A lone arginine sits among acidic and hydrophobic side chains on one face of 6,7-dimethyl-8-ribityllumazine synthase from Albugo, the target of this nanobody.

Target sequence: MNKAVLSLPLGRILIVAMEEPKPMIEALLLRCKDQLAKYQVQARNVHVLLLQDSDQFLLAIQQGYQANTFDGVICIGCVFPTKHRQVRPNVEDPSLPFRYDAVTHEVMEASLDMDVPIIWGVLPANDETDALEVFGLGKEEGFFAEEVATRVVKMALLNKILFCHPQKFE

Starting nanobody: EVQLVESGGGLVQTGDSLRLSCAASGSLFGLVYMAWFRQAPGKQRELVARVYFGGILSYADFAKVRFTISRDTAKQTVYLQMSSLRPEDTAVYYCAVYVGGEKYWGQGTQVTVSS

Structure prediction before any mutation:
């Protein structure tokens, strides 16, 4: 084994993922982990937290960070309008796009406050078949999971290499 | 309702560069991605590149080295920078947007690369 590979500069990566739809999420997680391994992020340093609800991302990130420090965070998931609001089935939920935007904004602000790159890979879709196309797992294959993993590594390395953390200069 | 207008196509020589633009009108609330596809004569339409909401990029294998997709969110515009063009890149290039569970297409812009 190359000794430069054994001196990997990154420590821990947190993946916060929605649990459903399970086959699709498992495929995305596998592709993410495989890509992280190509950047020498060992499997033992990849931590996964599963969520049932997209509203839980910020809390999960904050709680995970209190337990461990991470060099980067990946959020993966798919939100479906009707499945997401099963608690109140007889109430129209026109607010899903607004709640999705609000969660996205809150997570990006948390990234700045915590000085950790958080890659937001949570996308809306109409149903599970549509979600496959959205994530590039359908007929028109894409590399969404791999690009998310690549981005978190590059942003985490930039933070470590430059040591010019916003916290240090404020 | 979303309408897409492509521009920037034309006739160029092998080795040239070309930049395609696609401006979207209408609301992009609930945007998932903007993309470029292409269709050569007698062939099926194929993905070139995709930019997801939040900035994640995805490329077809043939495009990874020579093409760059980017987005100007303020102008609701997606670009495709093509370099080192070859005759086999000759195609109609289509802009596509996936928003609100629907995929919208532009009319296409012709790119022709002469030897």

Every structure here, and every verdict on whether a mutation helps or hurts binding, is computed rather than measured. Each design mutates the incumbent, the best so far. Residues are numbered sequentially, not by an antibody scheme, and belong to the binder unless marked as the target's.

## Design 1

Q: The starting nanobody has no reliably modelled placement. What does G100→Y in CDR3 do?

A: It comes out ahead in the prediction and becomes the incumbent. The tyrosine rests against target P81, plausibly offering a foothold that glycine cannot.

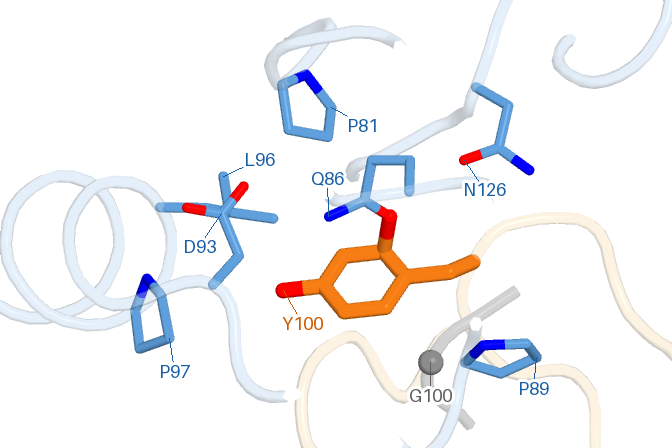
G100→Y, with the old residue gray, the new orange, and target residues including P81, L96 and P97 blue. These views use one predicted model apiece and draw its polar contacts as dashes; the text goes by what most predictions agree on, which may be fewer bonds.

## Design 2

Q: How does Y52→F in CDR2 fare alongside Y100→R?

A: The pair falls behind in the prediction. F52 still touches target L123 and F144 but lacks the hydroxyl that bonded to target V134's backbone. R100 trades target P81 for P97 and F98, and the whole pose shifts, blurring the cause.

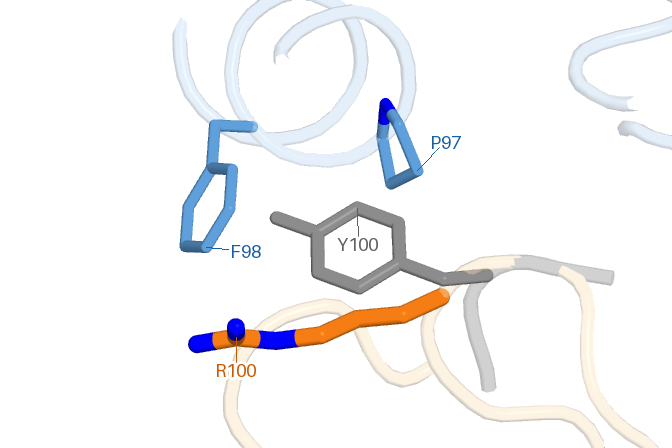
Y100→R near target P97 and F98, with the old binder overlaid on the new pose.

## Design 3

Q: What about V32→P in CDR1 with Y59→F in CDR2?

A: This lands far behind, with no dependable placement. V32 lay against target L123 and P124, while Y59 only grazed target F143. Proline may distort CDR1, though its effect is not isolated.

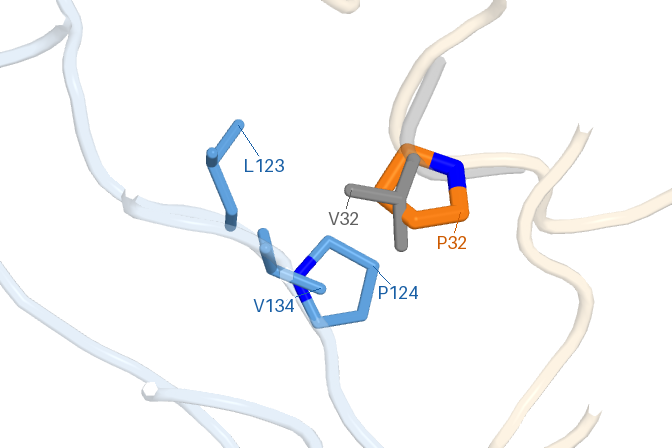
V32→P beside target L123, P124 and V134.

## Design 4

Q: What follows from Y98→R and Y100→G, both in CDR3?

A: The prediction puts them behind. R98 turns a hydrogen bond with target D130 into a salt bridge, but G100 gives up the packing against target P81, and K103 loses its bridge to target E133.

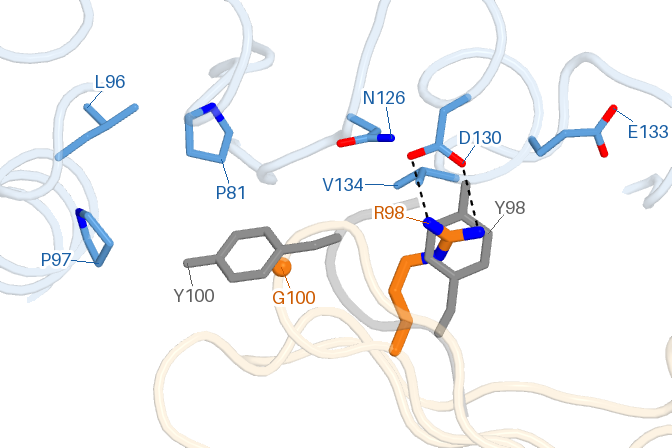
Y98→R and Y100→G among target residues including P81, D130 and E133.

## Design 5

Q: And if Y98→R comes with G101→V?

A: The design comes out far ahead, and both mutations are kept. R98 bridges target D130 and E133 and bonds to target P124's backbone. Where glycine made glancing contact, V101 nestles against target P124, A125 and N126, with a backbone hydrogen bond to the last. Charge pairing and added packing probably both contribute.

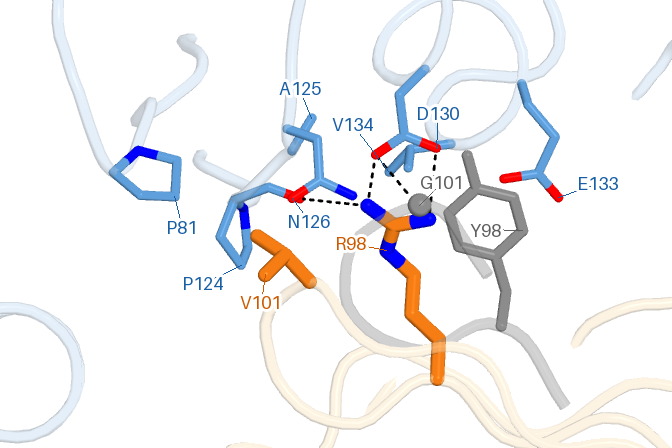
Y98→R and G101→V with target residues including P124, N126, D130 and E133.

## Design 6

Q: How do F29→N and V32→I in CDR1 compare?

A: They move ahead, giving a new incumbent. N29 abandons phenylalanine's contact with target D101, while the longer I32 keeps target P124 and reaches target Y100, perhaps filling a hydrophobic gap. Elsewhere, G55's backbone bonds to target R151 and D61 escapes the like charge of target E141, although Y33 and R50 lose links to target E133. Neither mutation earns sole credit.

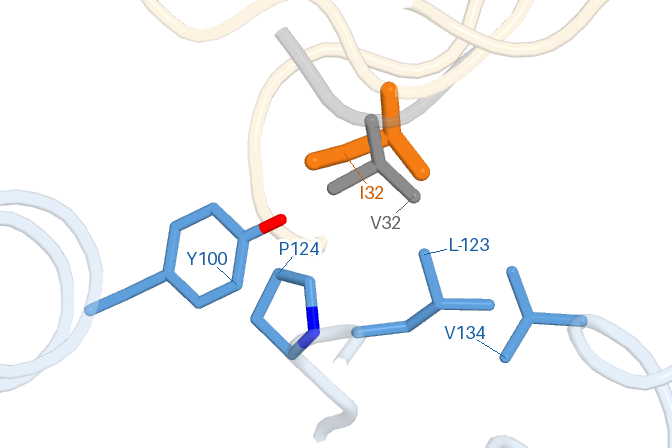
V32→I amid target Y100, L123, P124 and V134.

## Design 7

Q: What happens with L57→T in CDR2 and V101→G?

A: Predicted binding drops far behind. Either residue at 57 merely brushes target E147. The likelier cause is G101, which surrenders the packing against target L96, P124, A125 and N126, along with the backbone bond.

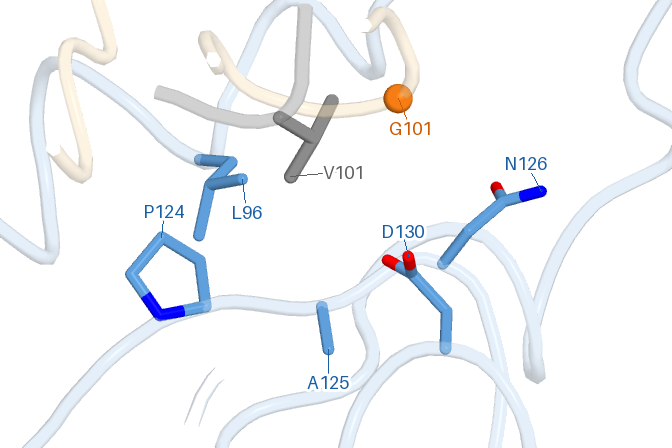
V101→G near target L96, P124, A125 and N126.

## Design 8

Q: Where does L57→I with Y100→R finish?

A: Far behind the incumbent. Position 57 stays peripheral. Binder Y100 now lies against target P97, Y100 and D101, hydrogen-bonding to the last; arginine offers only a salt bridge to that aspartate. Charge seems a poor substitute for the ring's broad contact.

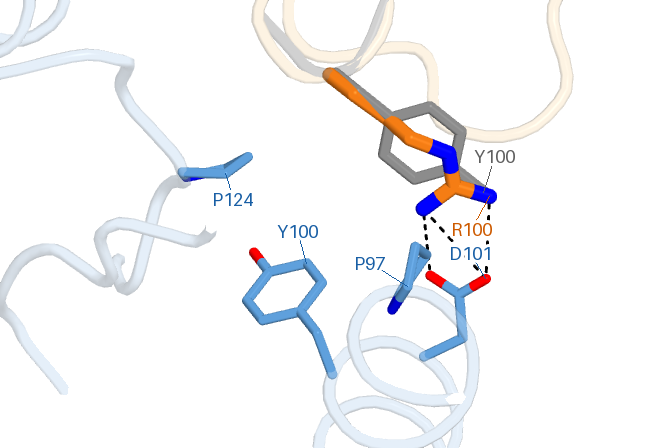
Y100→R facing target P97, Y100 and D101.

## Design 9

Q: What comes of I56→Y in CDR2 plus Y100→V?

A: The prediction places it far behind. Y56 retains isoleucine's contacts with target F144, E147, V148 and R151, adding a bond to target W120's backbone. V100 touches target P97 and P124 but loses target Y100 and D101. That loss, or extra bulk at 56, may be responsible.

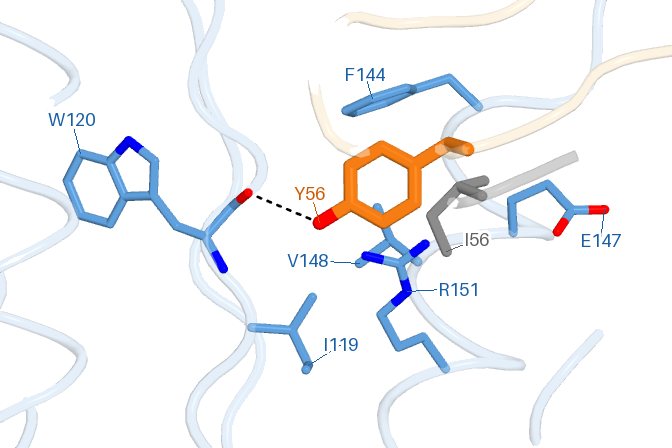
I56→Y among target W120, F144, E147, V148 and R151.

## Design 10

Q: What does Y52→N do alone?

A: It comes out far behind. Tyrosine packs against target L123 and F144 while bonding to target V134's backbone; asparagine only skims target F144. The short polar side chain apparently cannot do either job.

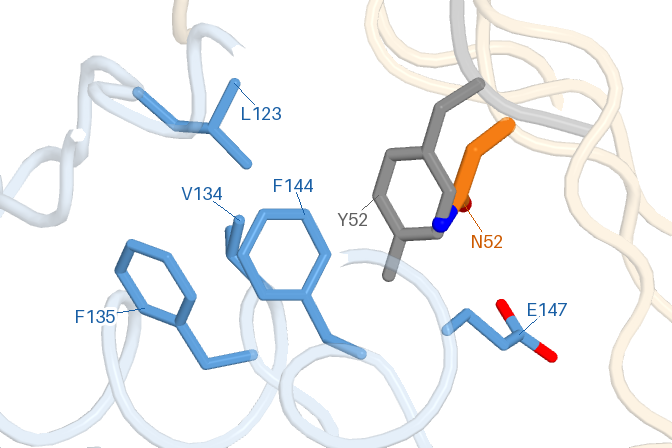
Y52→N beside target L123, V134 and F144.

## Design 11

Q: How about I56→S with Y100→R?

A: This pair trails far behind in the prediction. Small, polar serine scarcely reaches the target helix bearing E147, V148 and R151, and R100 again swaps packing for a bridge to target D101. Both losses plausibly matter.

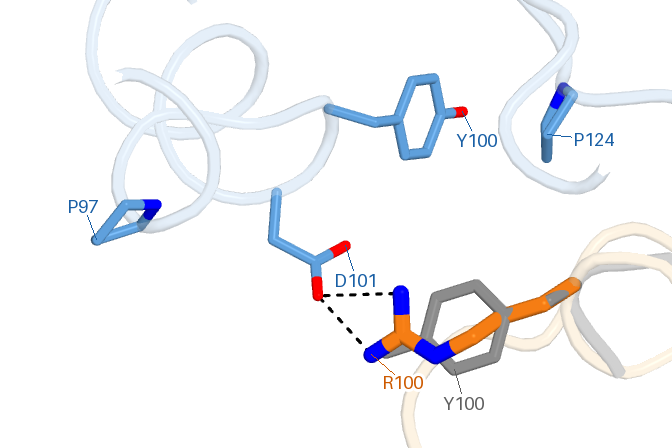
Y100→R near target P97, Y100, D101 and P124.

## Design 12

Q: What is the effect of R98→H?

A: The single mutation leaves the design far behind. Histidine still touches target V134, but the salt bridge to target D130 becomes a hydrogen bond, and the bond to target P124's backbone disappears. Arginine's reach and positive charge appear to suit this acidic spot.

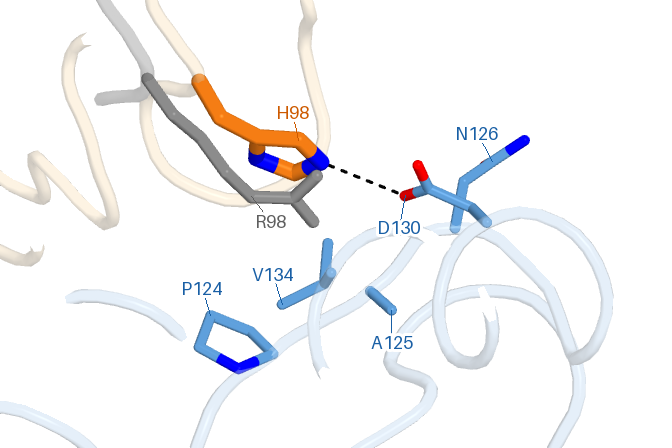
R98→H with target P124, D130 and V134.

## Design 13

Q: How does Y100→L fare by itself?

A: It falls far behind in the prediction. Leucine contacts target P97, Y100 and P124, but neither packs against nor bonds to target D101, and V101 loses target L96. Hydrophobic bulk alone seems insufficient here.

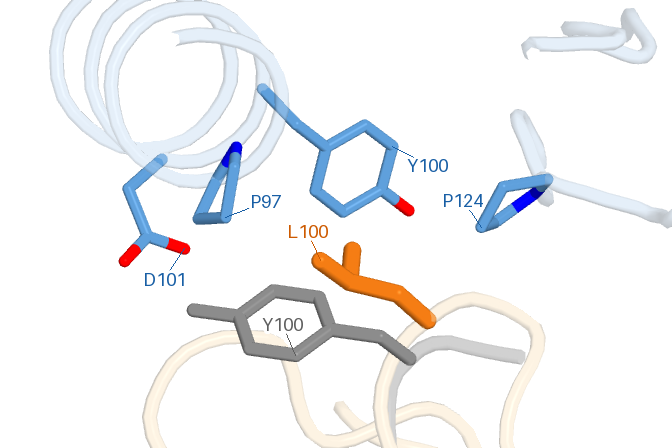
Y100→L beside target P97, Y100, D101 and P124.

## Design 14

Q: What if Y52→I accompanies V101→I?

A: The design comes out behind. Both isoleucines keep their predecessors' packing partners, but position 52 loses its hydrogen bond to target V134, and 101 its backbone bond to target N126. Those bonds probably add something packing does not.

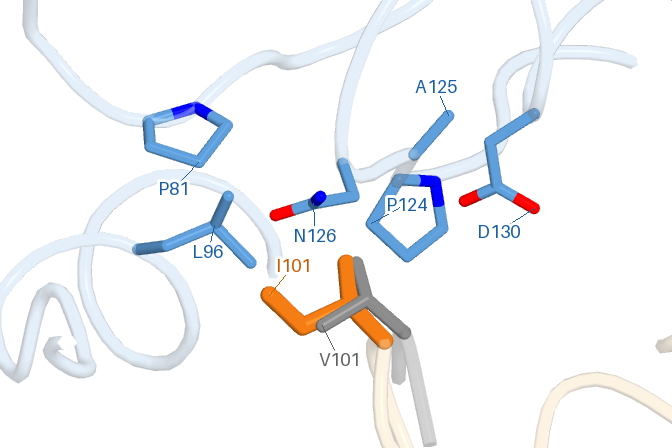
V101→I against target L96, P124, A125 and N126.

## Design 15

Q: Where do S58→G in CDR2 and R98→Y lead?

A: They end up far behind. G58 drops serine's bond to target F143's backbone. Y98 hydrogen-bonds to target D130, forfeiting the salt bridge and the bond to target P124. Either mutation could be costly.

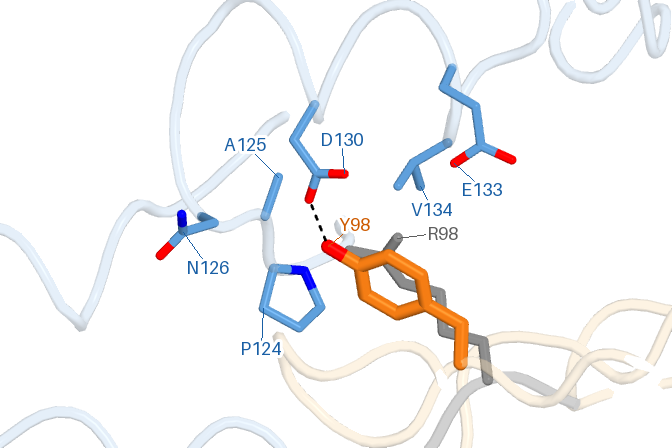
R98→Y near target P124, D130, E133 and V134.

## Design 16

Q: What do I32→L and Y52→F do together?

A: The prediction sets them far behind. L32 exchanges target Y100 for L123, and F52 touches target V134 without bonding to it. Side-chain branching, a single hydroxyl, or both seem to matter.

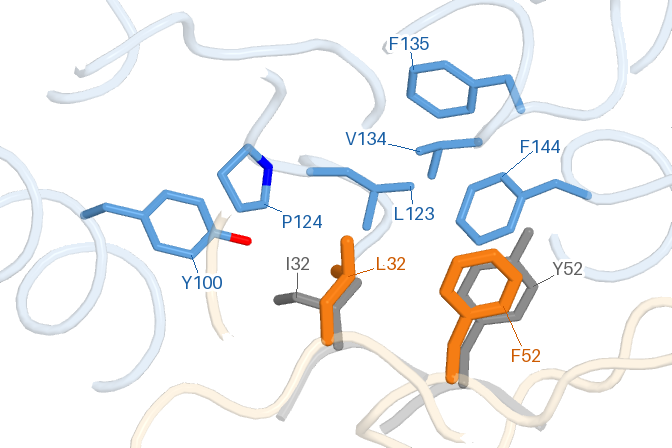
I32→L and Y52→F amid target Y100, L123, V134 and F144.

## Design 17

Q: How does R98→Y perform with E102→N in CDR3?

A: It finishes far behind the incumbent. N102 removes a negative charge near target E92 but makes no lasting contact. Any relief is apparently outweighed as Y98 loses the bridge to target D130 and the bond to target P124.

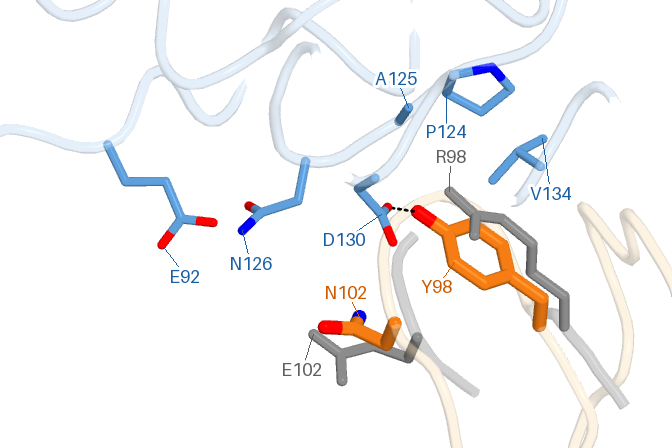
R98→Y and E102→N with target E92, P124 and D130.

## Design 18

Q: What results from G54→Y in CDR2 with Y100→I?

A: In the prediction, it comes out far behind. Y54 keeps glycine's backbone bond to target R151 and adds contacts with target W120 and F144. I100 loses target Y100 and D101, as valine did, a plausible cause, though position 54 is never tested alone.

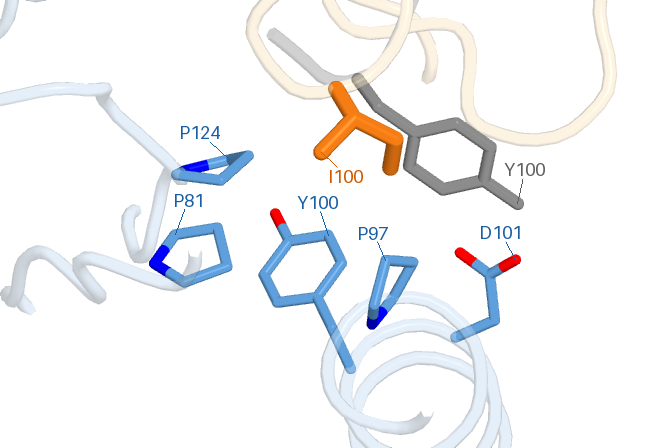
Y100→I near target P97, Y100, D101 and P124.

## The overall best

Design 6 remains the incumbent, far ahead of the start in predicted binding and with a confidently modelled interface. It carries F29→N, V32→I, Y98→R, G100→Y and G101→V.

Final sequence: EVQLVESGGGLVQTGDSLRLSCAASGSLNGLIYMAWFRQAPGKQRELVARVYFGGILSYADFAKVRFTISRDTAKQTVYLQMSSLRPEDTAVYYCAVRVYVEKYWGQGTQVTVSS

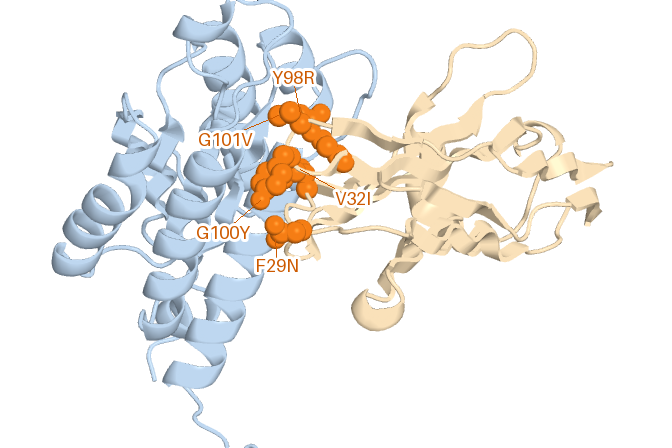
The final complex, target pale blue and binder pale orange, with mutated side chains as orange spheres.

In CDR3, the predictions favor a long, positive side chain at 98 for target D130, a tyrosine at 100 that both packs and bonds to target D101, and a compact valine at 101 against target P124 to N126. In CDR2, they favor tyrosine at 52, with its ring on target L123 and F144 and its hydroxyl at target V134's backbone. Isoleucine appears to suit 32, beside target Y100, and 56, along the helix bearing target R151. The evidence is firmest at 52, 98 and 100, each mutated alone.

They disfavor shrinking these side chains, removing the charge at 98, replacing the ring at 100 with arginine or an aliphatic residue, and probably proline at 32. This surface appears to reward residues that supply packing and a polar bond together.